User: The target is the (S)-ureidoglycine aminohydrolase cupin domain-containing protein from Actinomycetes.

Target sequence: MTDHLLAPNAVLQGADVALADNPLAPEDVVAGSPRSGIVSLAAVGDTEVGVWELGVGVVQDTEVDEAFVVLSGEATVDFADGTPSLELRAGSIGRLAAGARTTWTVRETLRKVYVA

Starting nanobody, numbered sequentially along the chain: QVQLQESGGGLVMTGGSLRLSCAVSGRTFDNLAVAWFRQAPGKEREFVSGMRIIVGKTYSADSVKDRFTISRDKTKNTVYLQMNSLKPEDTAVYYCAAGDSGKAAGGFPESRFDYWGQGTQVTVSS

Co-folded model of the target and the binder:
């Protein structure tokens, strides 16, 4: 029904991938009414490749160990422990440590490919 | 919206075995992480074993990892928990839970799981 797995020797356009709703806990929404979406596309070894999206607003999260590439959008990621903030835009390649407590201020709906 | 149906609980003697099943519907199976949790009377619910379906790698709590094995059958959209060498302290209600696969990359805390089954009772007698 909503099976969009990325087959071996194939390609998808990340901007066009349909996402499933990723409900946000109300306590994690600091400002606005952002919507989030996510889909798992493939496994490579013990890692998963997928697409994630977060709409305009401010959301708190606890991160997993991941690397990502931003496809579109604009956001700032602030860290509770004082680690310098990340400024994200199309083409940004980033890494998040497991357990990092973050606040995402999304100014344009942000879509990223993640590996985790 | 994901529906989870547990089955396979019951009464078993110490040292015995039981296999729990969790049938999953409502969303693409490969997009999910599925885990078993359990809650004994008077105790907090605890993680037992879990996996991200698309990846297939399994994780189990230290207390059960030598005795319990989680597995999946993608043709039946079903996750299993094979429980061997059962002990009285394994007595609990066992819950199947599901959430987005990407959210479970760093582990299996309850907060990563949005959908829960009703639970199935496992009772291990002396």
């Amino acid at each position: 029904m909503t099976d969009h797995l990325l087959a071996p020797n194939a390609v998808l356009q990340g901007a066009d991938v349909a996402l499933a709703d990723n409900p946000l806990a109300p306590e994690d929404v600091v400002a606005g009414s952002p919507r989030s979406g996510i889909v798992s596309l493939a496994a490579v070894g013990d890692t998963e490749v997928g697409v994630w999206e977060l709409g305009v607003g401010v959301v708190q999260d606890t991160e997993v160990d991941e690397a990502f590439v931003v496809l579109s959008g604009e956001a700032t990621v602030d860290f509770a422990d004082g680690t310098p903030s990340l400024e994200l835009r199309a083409g940004s390649i980033g890494r998040l440590a497991a357990g990092a407590r973050t606040t995402w201020t999304v100014r344009e709906t942000l879509r990223k490919v993640y590996v985790a | 919206q994901v529906q989870l149906q547990e089955s396979g609980g019951g009464l078993v003697m110490t040292g015995g075995s039981l296999r729990l099943s969790c049938a999953v519907s409502g969303r693409t199976f490969d997009n999910l992480a599925v885990a078993w949790f359990r809650q004994a009377p008077g105790k907090e619910r605890e993680f037992v074993s879990g996996m991200r379906i698309i990846v297939g790698k399994t994780y189990s709590a230290d207390s059960v990892k030598d005795r319990f094995t989680i597995s999946r059958d993608k043709t039946k959209n079903t996750v299993y928990l094979q429980m061997n060498s059962l002990k009285p302290e394994d007595t609990a209600v066992y819950y199947c839970a599901a959430g987005d696969s990407g959210k479970a990359a760093g582990g299996f805390p309850e907060s990563r799981f949005d959908y829960w089954g009703q639970g199935t009772q496992v009772t291990v007698s002396s």

Model: All structures and binding changes here are computed predictions, not measurements.

User: How does the Asp100Phe mutant stack up against the starting nanobody?

Model: Ahead of it in predicted binding. In CDR3, Asp100 only grazes the target's Asn22 and Ile38, whereas phenylalanine rests against Ala20, Asp21 and Ile38. Adding a nonpolar ring while removing a charge probably suits this partly greasy, partly acidic patch. The mutant becomes the parent sequence.

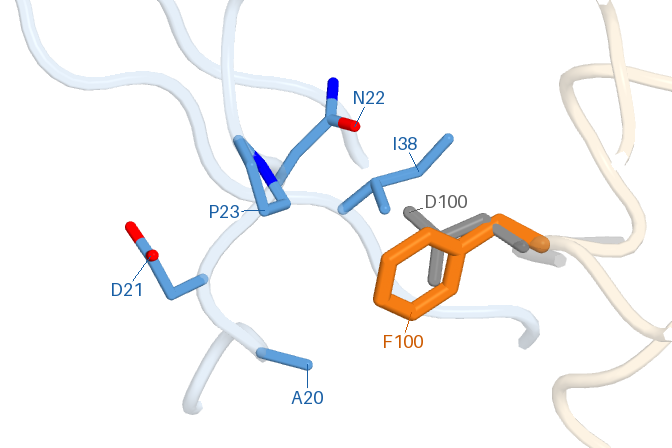
Asp100Phe near target Ala20, Asp21 and Ile38, with the old side chain gray, the new one orange and target residues blue. Throughout, dashed lines are the polar contacts of just the one model drawn; the description keeps to bonds found in a majority of the models.

User: Will Ile54Val let the binder engage the target more strongly?

Model: No, far less strongly, by prediction. Ile54 in CDR2 lies against the target's His4, Ser40, Ala42 and Glu48. Valine gains a backbone hydrogen bond to His4 but loses Ser40, and the binder's Asp30 now sits near the like-charged target Asp3. Poorer filling and repulsion may both contribute.

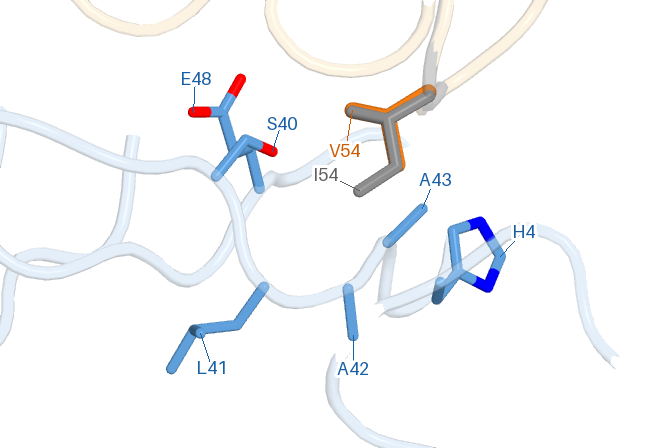
Ile54Val with target His4, Ser40, Ala42 and Glu48.

User: Is Ala105Glu predicted to strengthen or weaken binding?

Model: To weaken it. Ala105 in CDR3 nestles against the target's Val64 and Ala116, and glutamate keeps only Val64. A longer, charged side chain seems a poor match for this nonpolar spot.

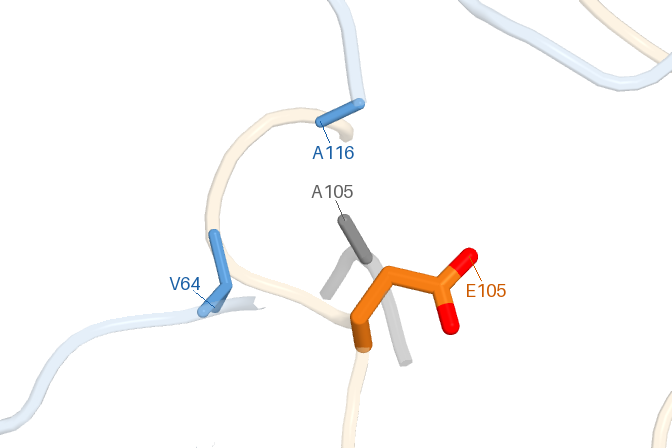
Ala105Glu with target Val64 and Ala116.

User: Does the Arg52Pro mutant retain less affinity than the parent sequence?

Model: Yes, it is predicted to retain less. Arg52 in CDR2 forms a salt bridge with the target's Glu48 and a hydrogen bond to the backbone of Ala116. Proline can supply neither and makes no lasting contact.

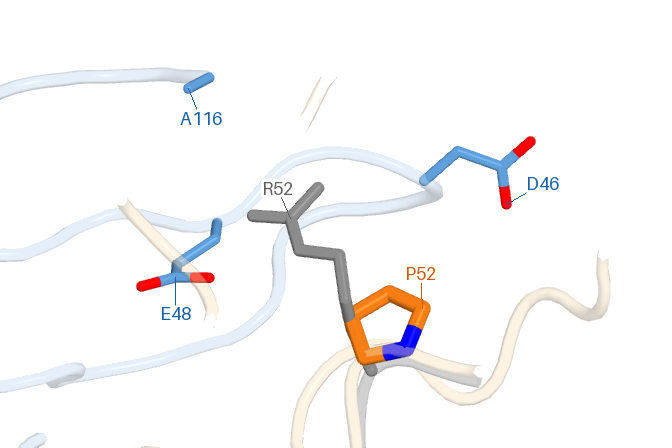
Arg52Pro with target Asp46, Glu48 and Ala116.

User: Were the binder to carry Thr28Asn, Phe100Ile and Lys103Gly, how would it fare?

Model: Much worse than the parent sequence, with no reliable bound arrangement predicted. Thr28 in CDR1 and Lys103 in CDR3 only skim the target, so losing the Phe100 ring from target Ala20, Asp21 and Ile38 is a plausible cause, but the three effects cannot be separated.

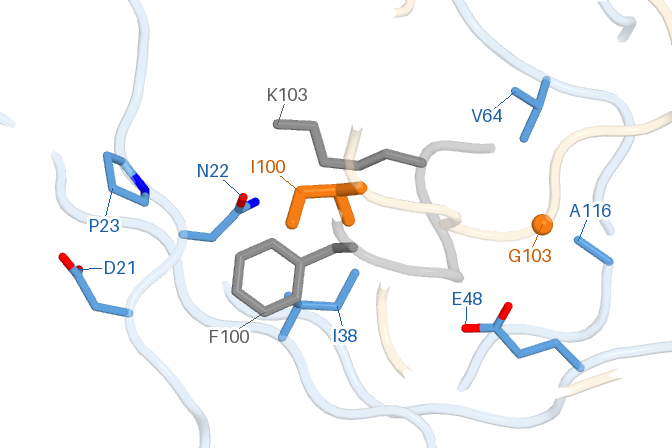
Phe100Ile and Lys103Gly with target Asp21, Asn22, Pro23 and Ile38.

User: How does a mutant with Asp30Glu, Arg52Lys and Gly102Leu compare with the parent sequence?

Model: Its predicted binding falls behind. Position 30 in CDR1 shifts from the target's His4 to Leu5, and Leu102 in CDR3 finds no stable contact. Lys52 keeps the positive charge but loses arginine's links to target Glu48 and Ala116. Arginine's reach and forked tip may matter, though this mutant does not isolate them.

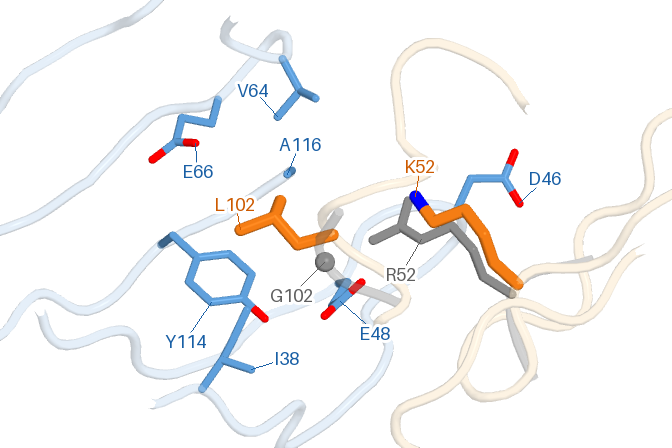
Arg52Lys and Gly102Leu with target Ile38, Glu48, Val64 and Ala116.

User: Will Asn31Ser make the binder hold the target more strongly?

Model: Yes, the prediction is for stronger binding. Both residues at this CDR1 position hydrogen-bond to the backbone of target Ser40. Elsewhere, the binder's Ile54 gains target Leu41 while its Phe100 loses Asp21, so the contacts do not clearly explain the gain. Ser31 joins the parent sequence.

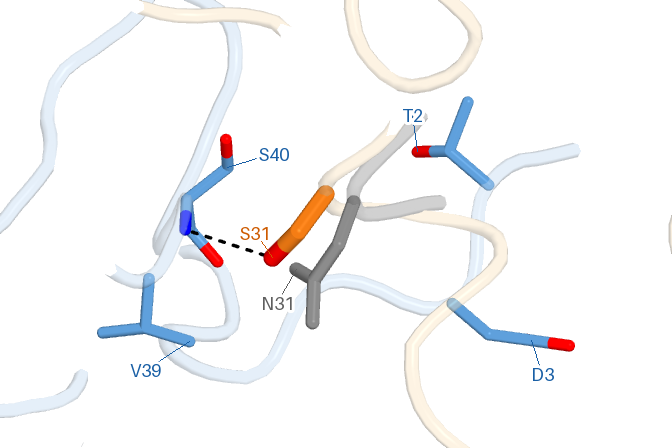
Asn31Ser with target Val39 and Ser40.

User: Is Gly102Leu alone expected to strengthen or weaken binding?

Model: Neither; predicted binding stays about the same. Glycine's backbone hydrogen bond to target Glu48 gives way to leucine packing against target Ile38, Val64 and Tyr114, apparently an even trade. This hints that the other substitutions caused the earlier loss with Leu102, although the parent sequence has since changed. Gly102 stays.

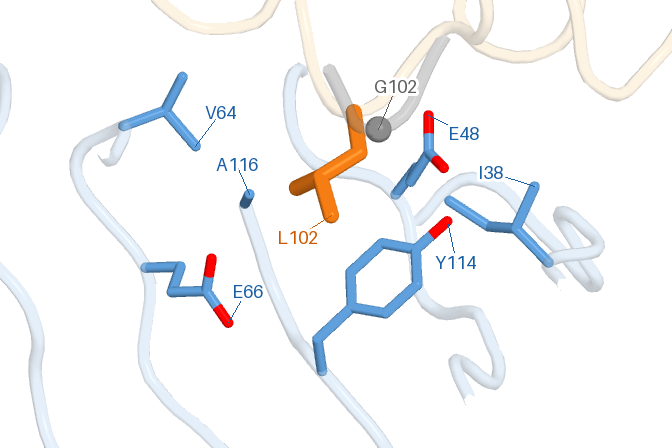
Gly102Leu with target Ile38, Glu48, Val64 and Tyr114.

User: Does a mutant with Thr28Asn, Ile54Thr and Val55Tyr retain less affinity?

Model: Yes, far less is predicted, and its placement is uncertain. Thr28 hardly meets the target, but Ile54 covers target His4, Ser40, Leu41, Ala42 and Glu48, and Val55 leans on Asp46. Shrinking position 54 may hurt, as with valine, though tyrosine's bulk next door could also contribute.

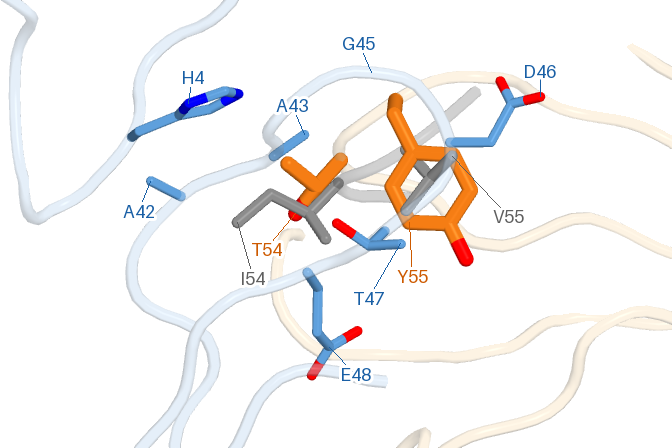
Val55Tyr and Ile54Thr, laid onto the parent sequence's pose, with target His4, Ala42, Asp46 and Glu48.

User: With Gly106Asn, how would the binder fare?

Model: Likely on par with the parent sequence in predicted binding. Gly106 in CDR3 just brushes target Val64. Asparagine contacts target Val64, Asp65 and Ala98 and hydrogen-bonds to the Asp65 backbone, but the cost of shedding water or restricting the loop may cancel that benefit. It is not kept.

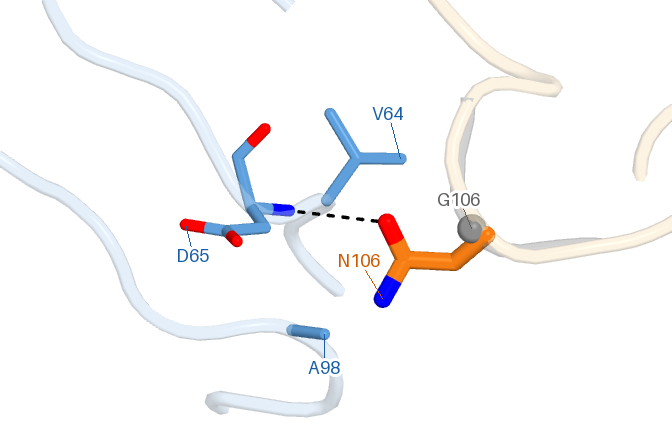
Gly106Asn with target Val64, Asp65 and Ala98.

User: Where does Ser101Tyr stand against the parent sequence?

Model: Far behind in predicted binding. Ser101 in CDR3 hydrogen-bonds to target Glu48, whereas tyrosine lies against Val64 instead. The binder's Lys57 also loses its salt bridge to target Asp46, and its Ala105 loses target Ala116, suggesting that the large ring disturbs the surrounding fit.

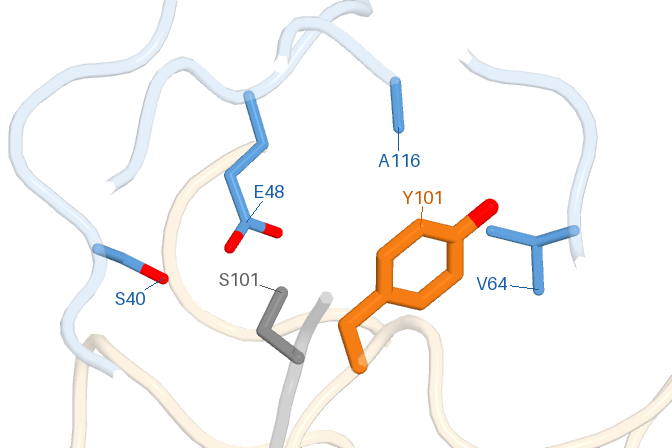
Ser101Tyr with target Glu48, Val64 and Ala116.

User: Will Lys57Asn, Gly102Ile and Lys103Asn together tighten binding?

Model: No, predicted binding is far weaker, with no dependable complex. In the parent sequence, Lys57 in CDR2 pairs with target Asp46, the Gly102 backbone bonds to target Glu48, and Lys103 bonds to target Asn22. Removing two positive charges near an acidic surface may be costly, but no single substitution can be blamed.

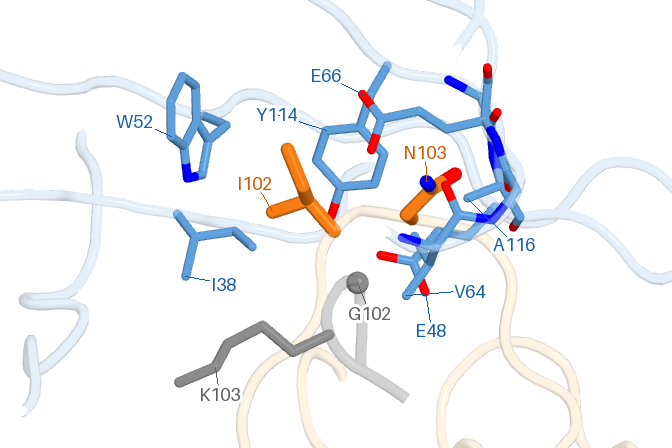
Gly102Ile and Lys103Asn, laid onto the parent sequence's pose, with target Ile38, Glu48, Val64 and Tyr114.

User: Are Ser31Asn, Arg52Phe and Phe100Gln predicted to strengthen or weaken binding?

Model: To weaken it greatly, leaving the binder without a convincing position. The mutant undoes the serine gain, removes the charge that pairs with target Glu48, and puts a polar amide where a ring covers target Ala20, Pro23 and Ile38. All three could contribute.

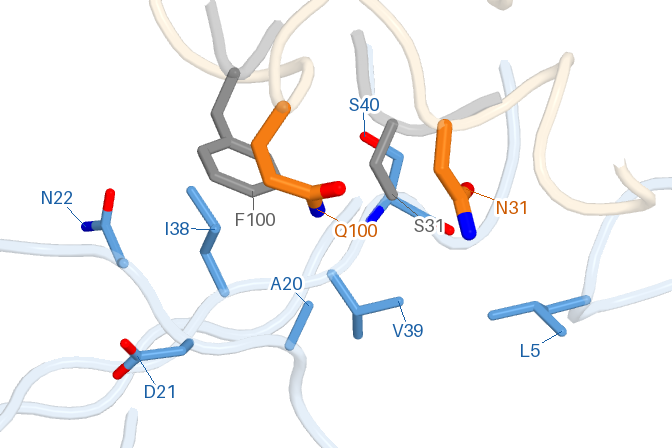
Phe100Gln and Ser31Asn with target Ala20, Asp21, Ile38 and Ser40.

User: Does Phe100Met leave the binder with less affinity?

Model: Yes, less is predicted. Methionine keeps target Ile38 but gives up Ala20 and Pro23, and the binder's Ser31 and Lys103 lose their hydrogen bonds, though others form elsewhere. Hydrophobicity alone seems insufficient here; a flexible chain covers less of the patch than the ring.

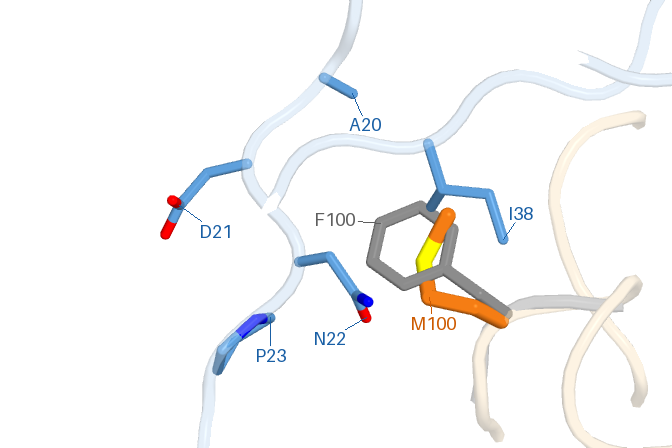
Phe100Met with target Ala20, Pro23 and Ile38.

User: Were the binder to carry Asp30Thr, Ile54His and Phe100Tyr, how would it do?

Model: Far worse in the prediction, which settles on no trustworthy binding mode. Asp30 has only glancing contact, but histidine replaces a closely fitted isoleucine beside target Leu41 and Ala42, and tyrosine adds a hydroxyl to the ring near target Ile38. Either might disrupt packing, and their shares are unknown.

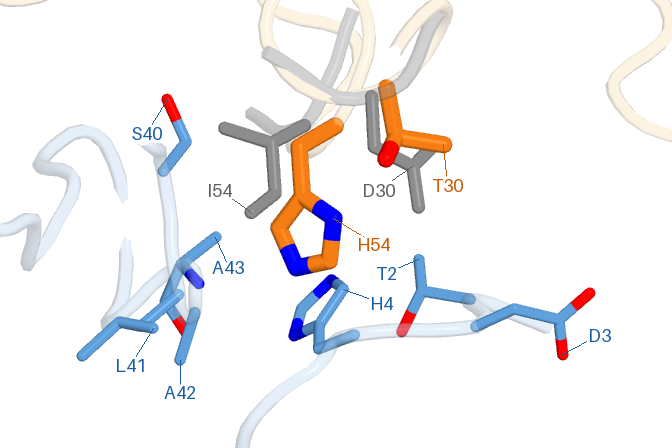
Ile54His and Asp30Thr, laid onto the parent sequence's pose, with target Asp3, His4, Ser40 and Ala42.

User: How does a mutant with Ser31Leu, Lys57Arg and Arg112Thr measure up?

Model: Far behind the parent sequence in predicted binding, and it cannot be placed reliably. Ser31 and, in CDR3, Arg112 normally hydrogen-bond to the target backbone at Ser40 and Thr62, respectively. Leucine has no polar group and threonine is much shorter, while Arg57 at least preserves the charge facing target Asp46. The cause remains unresolved.

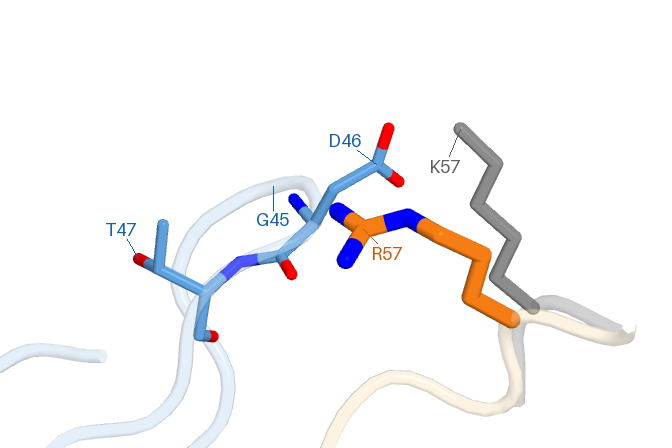
Lys57Arg, laid onto the parent sequence's pose, with target Gly45, Asp46 and Thr47.

User: Will Val55Leu, Gly102Tyr and Asp114Tyr let the binder engage more strongly?

Model: Yes, more strongly, by prediction. Leu55 extends valine's contact with target Asp46 to Ala43, Thr47 and Glu48. Tyr102 trades glycine's bond to target Glu48 for packing against target Ile38, Trp52, Val64, Glu66, Tyr114 and Ala116, plus hydrogen bonds to Glu66 and Lys112. The binder's own Tyr114, in CDR3, settles on target Pro23, which aspartate scarcely reaches.

These gains apparently outweigh losses such as the salt bridge from binder Lys57 to target Asp46. None can be credited alone, and all three enter the parent sequence.

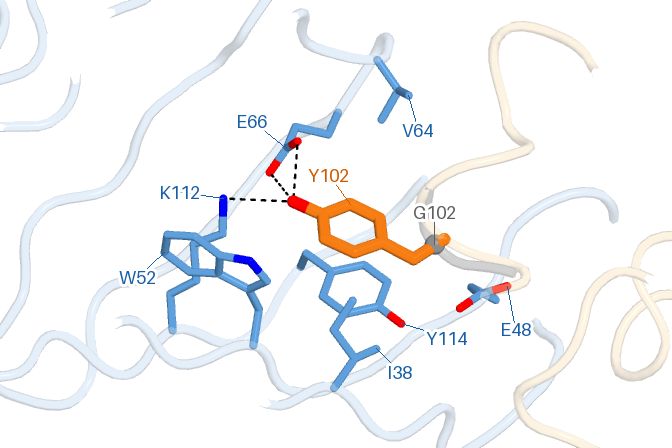
Gly102Tyr with target Ile38, Trp52, Val64, Glu66, Lys112 and Tyr114.

User: Is Phe100Ile on its own predicted to strengthen or weaken binding?

Model: To weaken it. Phenylalanine spans the target's Ala20, Asp21, Asn22 and Ile38, while isoleucine reaches just Pro23 and Ile38. As with methionine, an aliphatic side chain seems unable to replace the broad ring, so Phe100 stays.

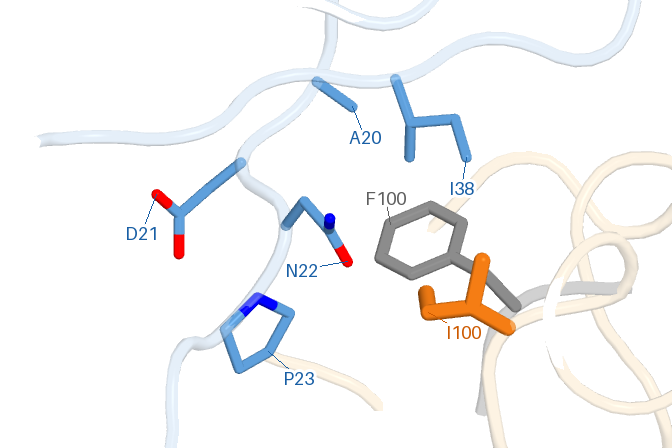
Phe100Ile with target Ala20, Asp21, Asn22, Pro23 and Ile38.

User: Which design comes out best, and what does this target want from a binder?

Model: The best carries Asn31Ser, Val55Leu, Asp100Phe, Gly102Tyr and Asp114Tyr. It is predicted to bind far better than the starting nanobody, with a confidently modelled interface.

Its sequence is: QVQLQESGGGLVMTGGSLRLSCAVSGRTFDSLAVAWFRQAPGKEREFVSGMRIILGKTYSADSVKDRFTISRDKTKNTVYLQMNSLKPEDTAVYYCAAGFSYKAAGGFPESRFYYWGQGTQVTVSS

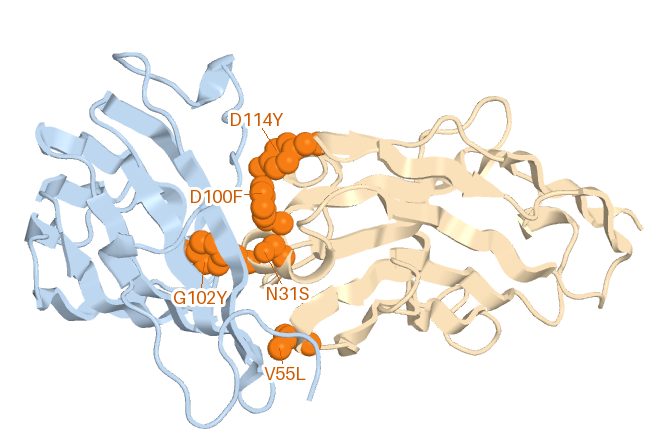
The final complex, with the target pale blue, the binder pale orange and side chains that differ from the start as orange spheres.

The predictions favor a polar anchor on target Glu48, made by a salt bridge from the binder's Arg52 and a hydrogen bond from its small Ser101. Around it they favor closely fitted nonpolar side chains: Ile54 over target His4, Ser40 and Ala42, Phe100 across the target's Ala20 loop and Ile38, and Ala105 against target Val64 and Ala116. Serine is preferred to asparagine at binder position 31, facing the target's Ser40 backbone.

As a set, the binder's Leu55, Tyr102 and Tyr114 are also favored, with Tyr102 offering both a ring for packing and a hydroxyl for target Glu66 and Lys112.

The predictions argue against replacing Arg52, shortening Ile54, giving up Phe100, putting a bulky ring at 101 or adding an acid at 105. Extra contacts alone, as with Leu102 or Asn106, need not improve predicted binding.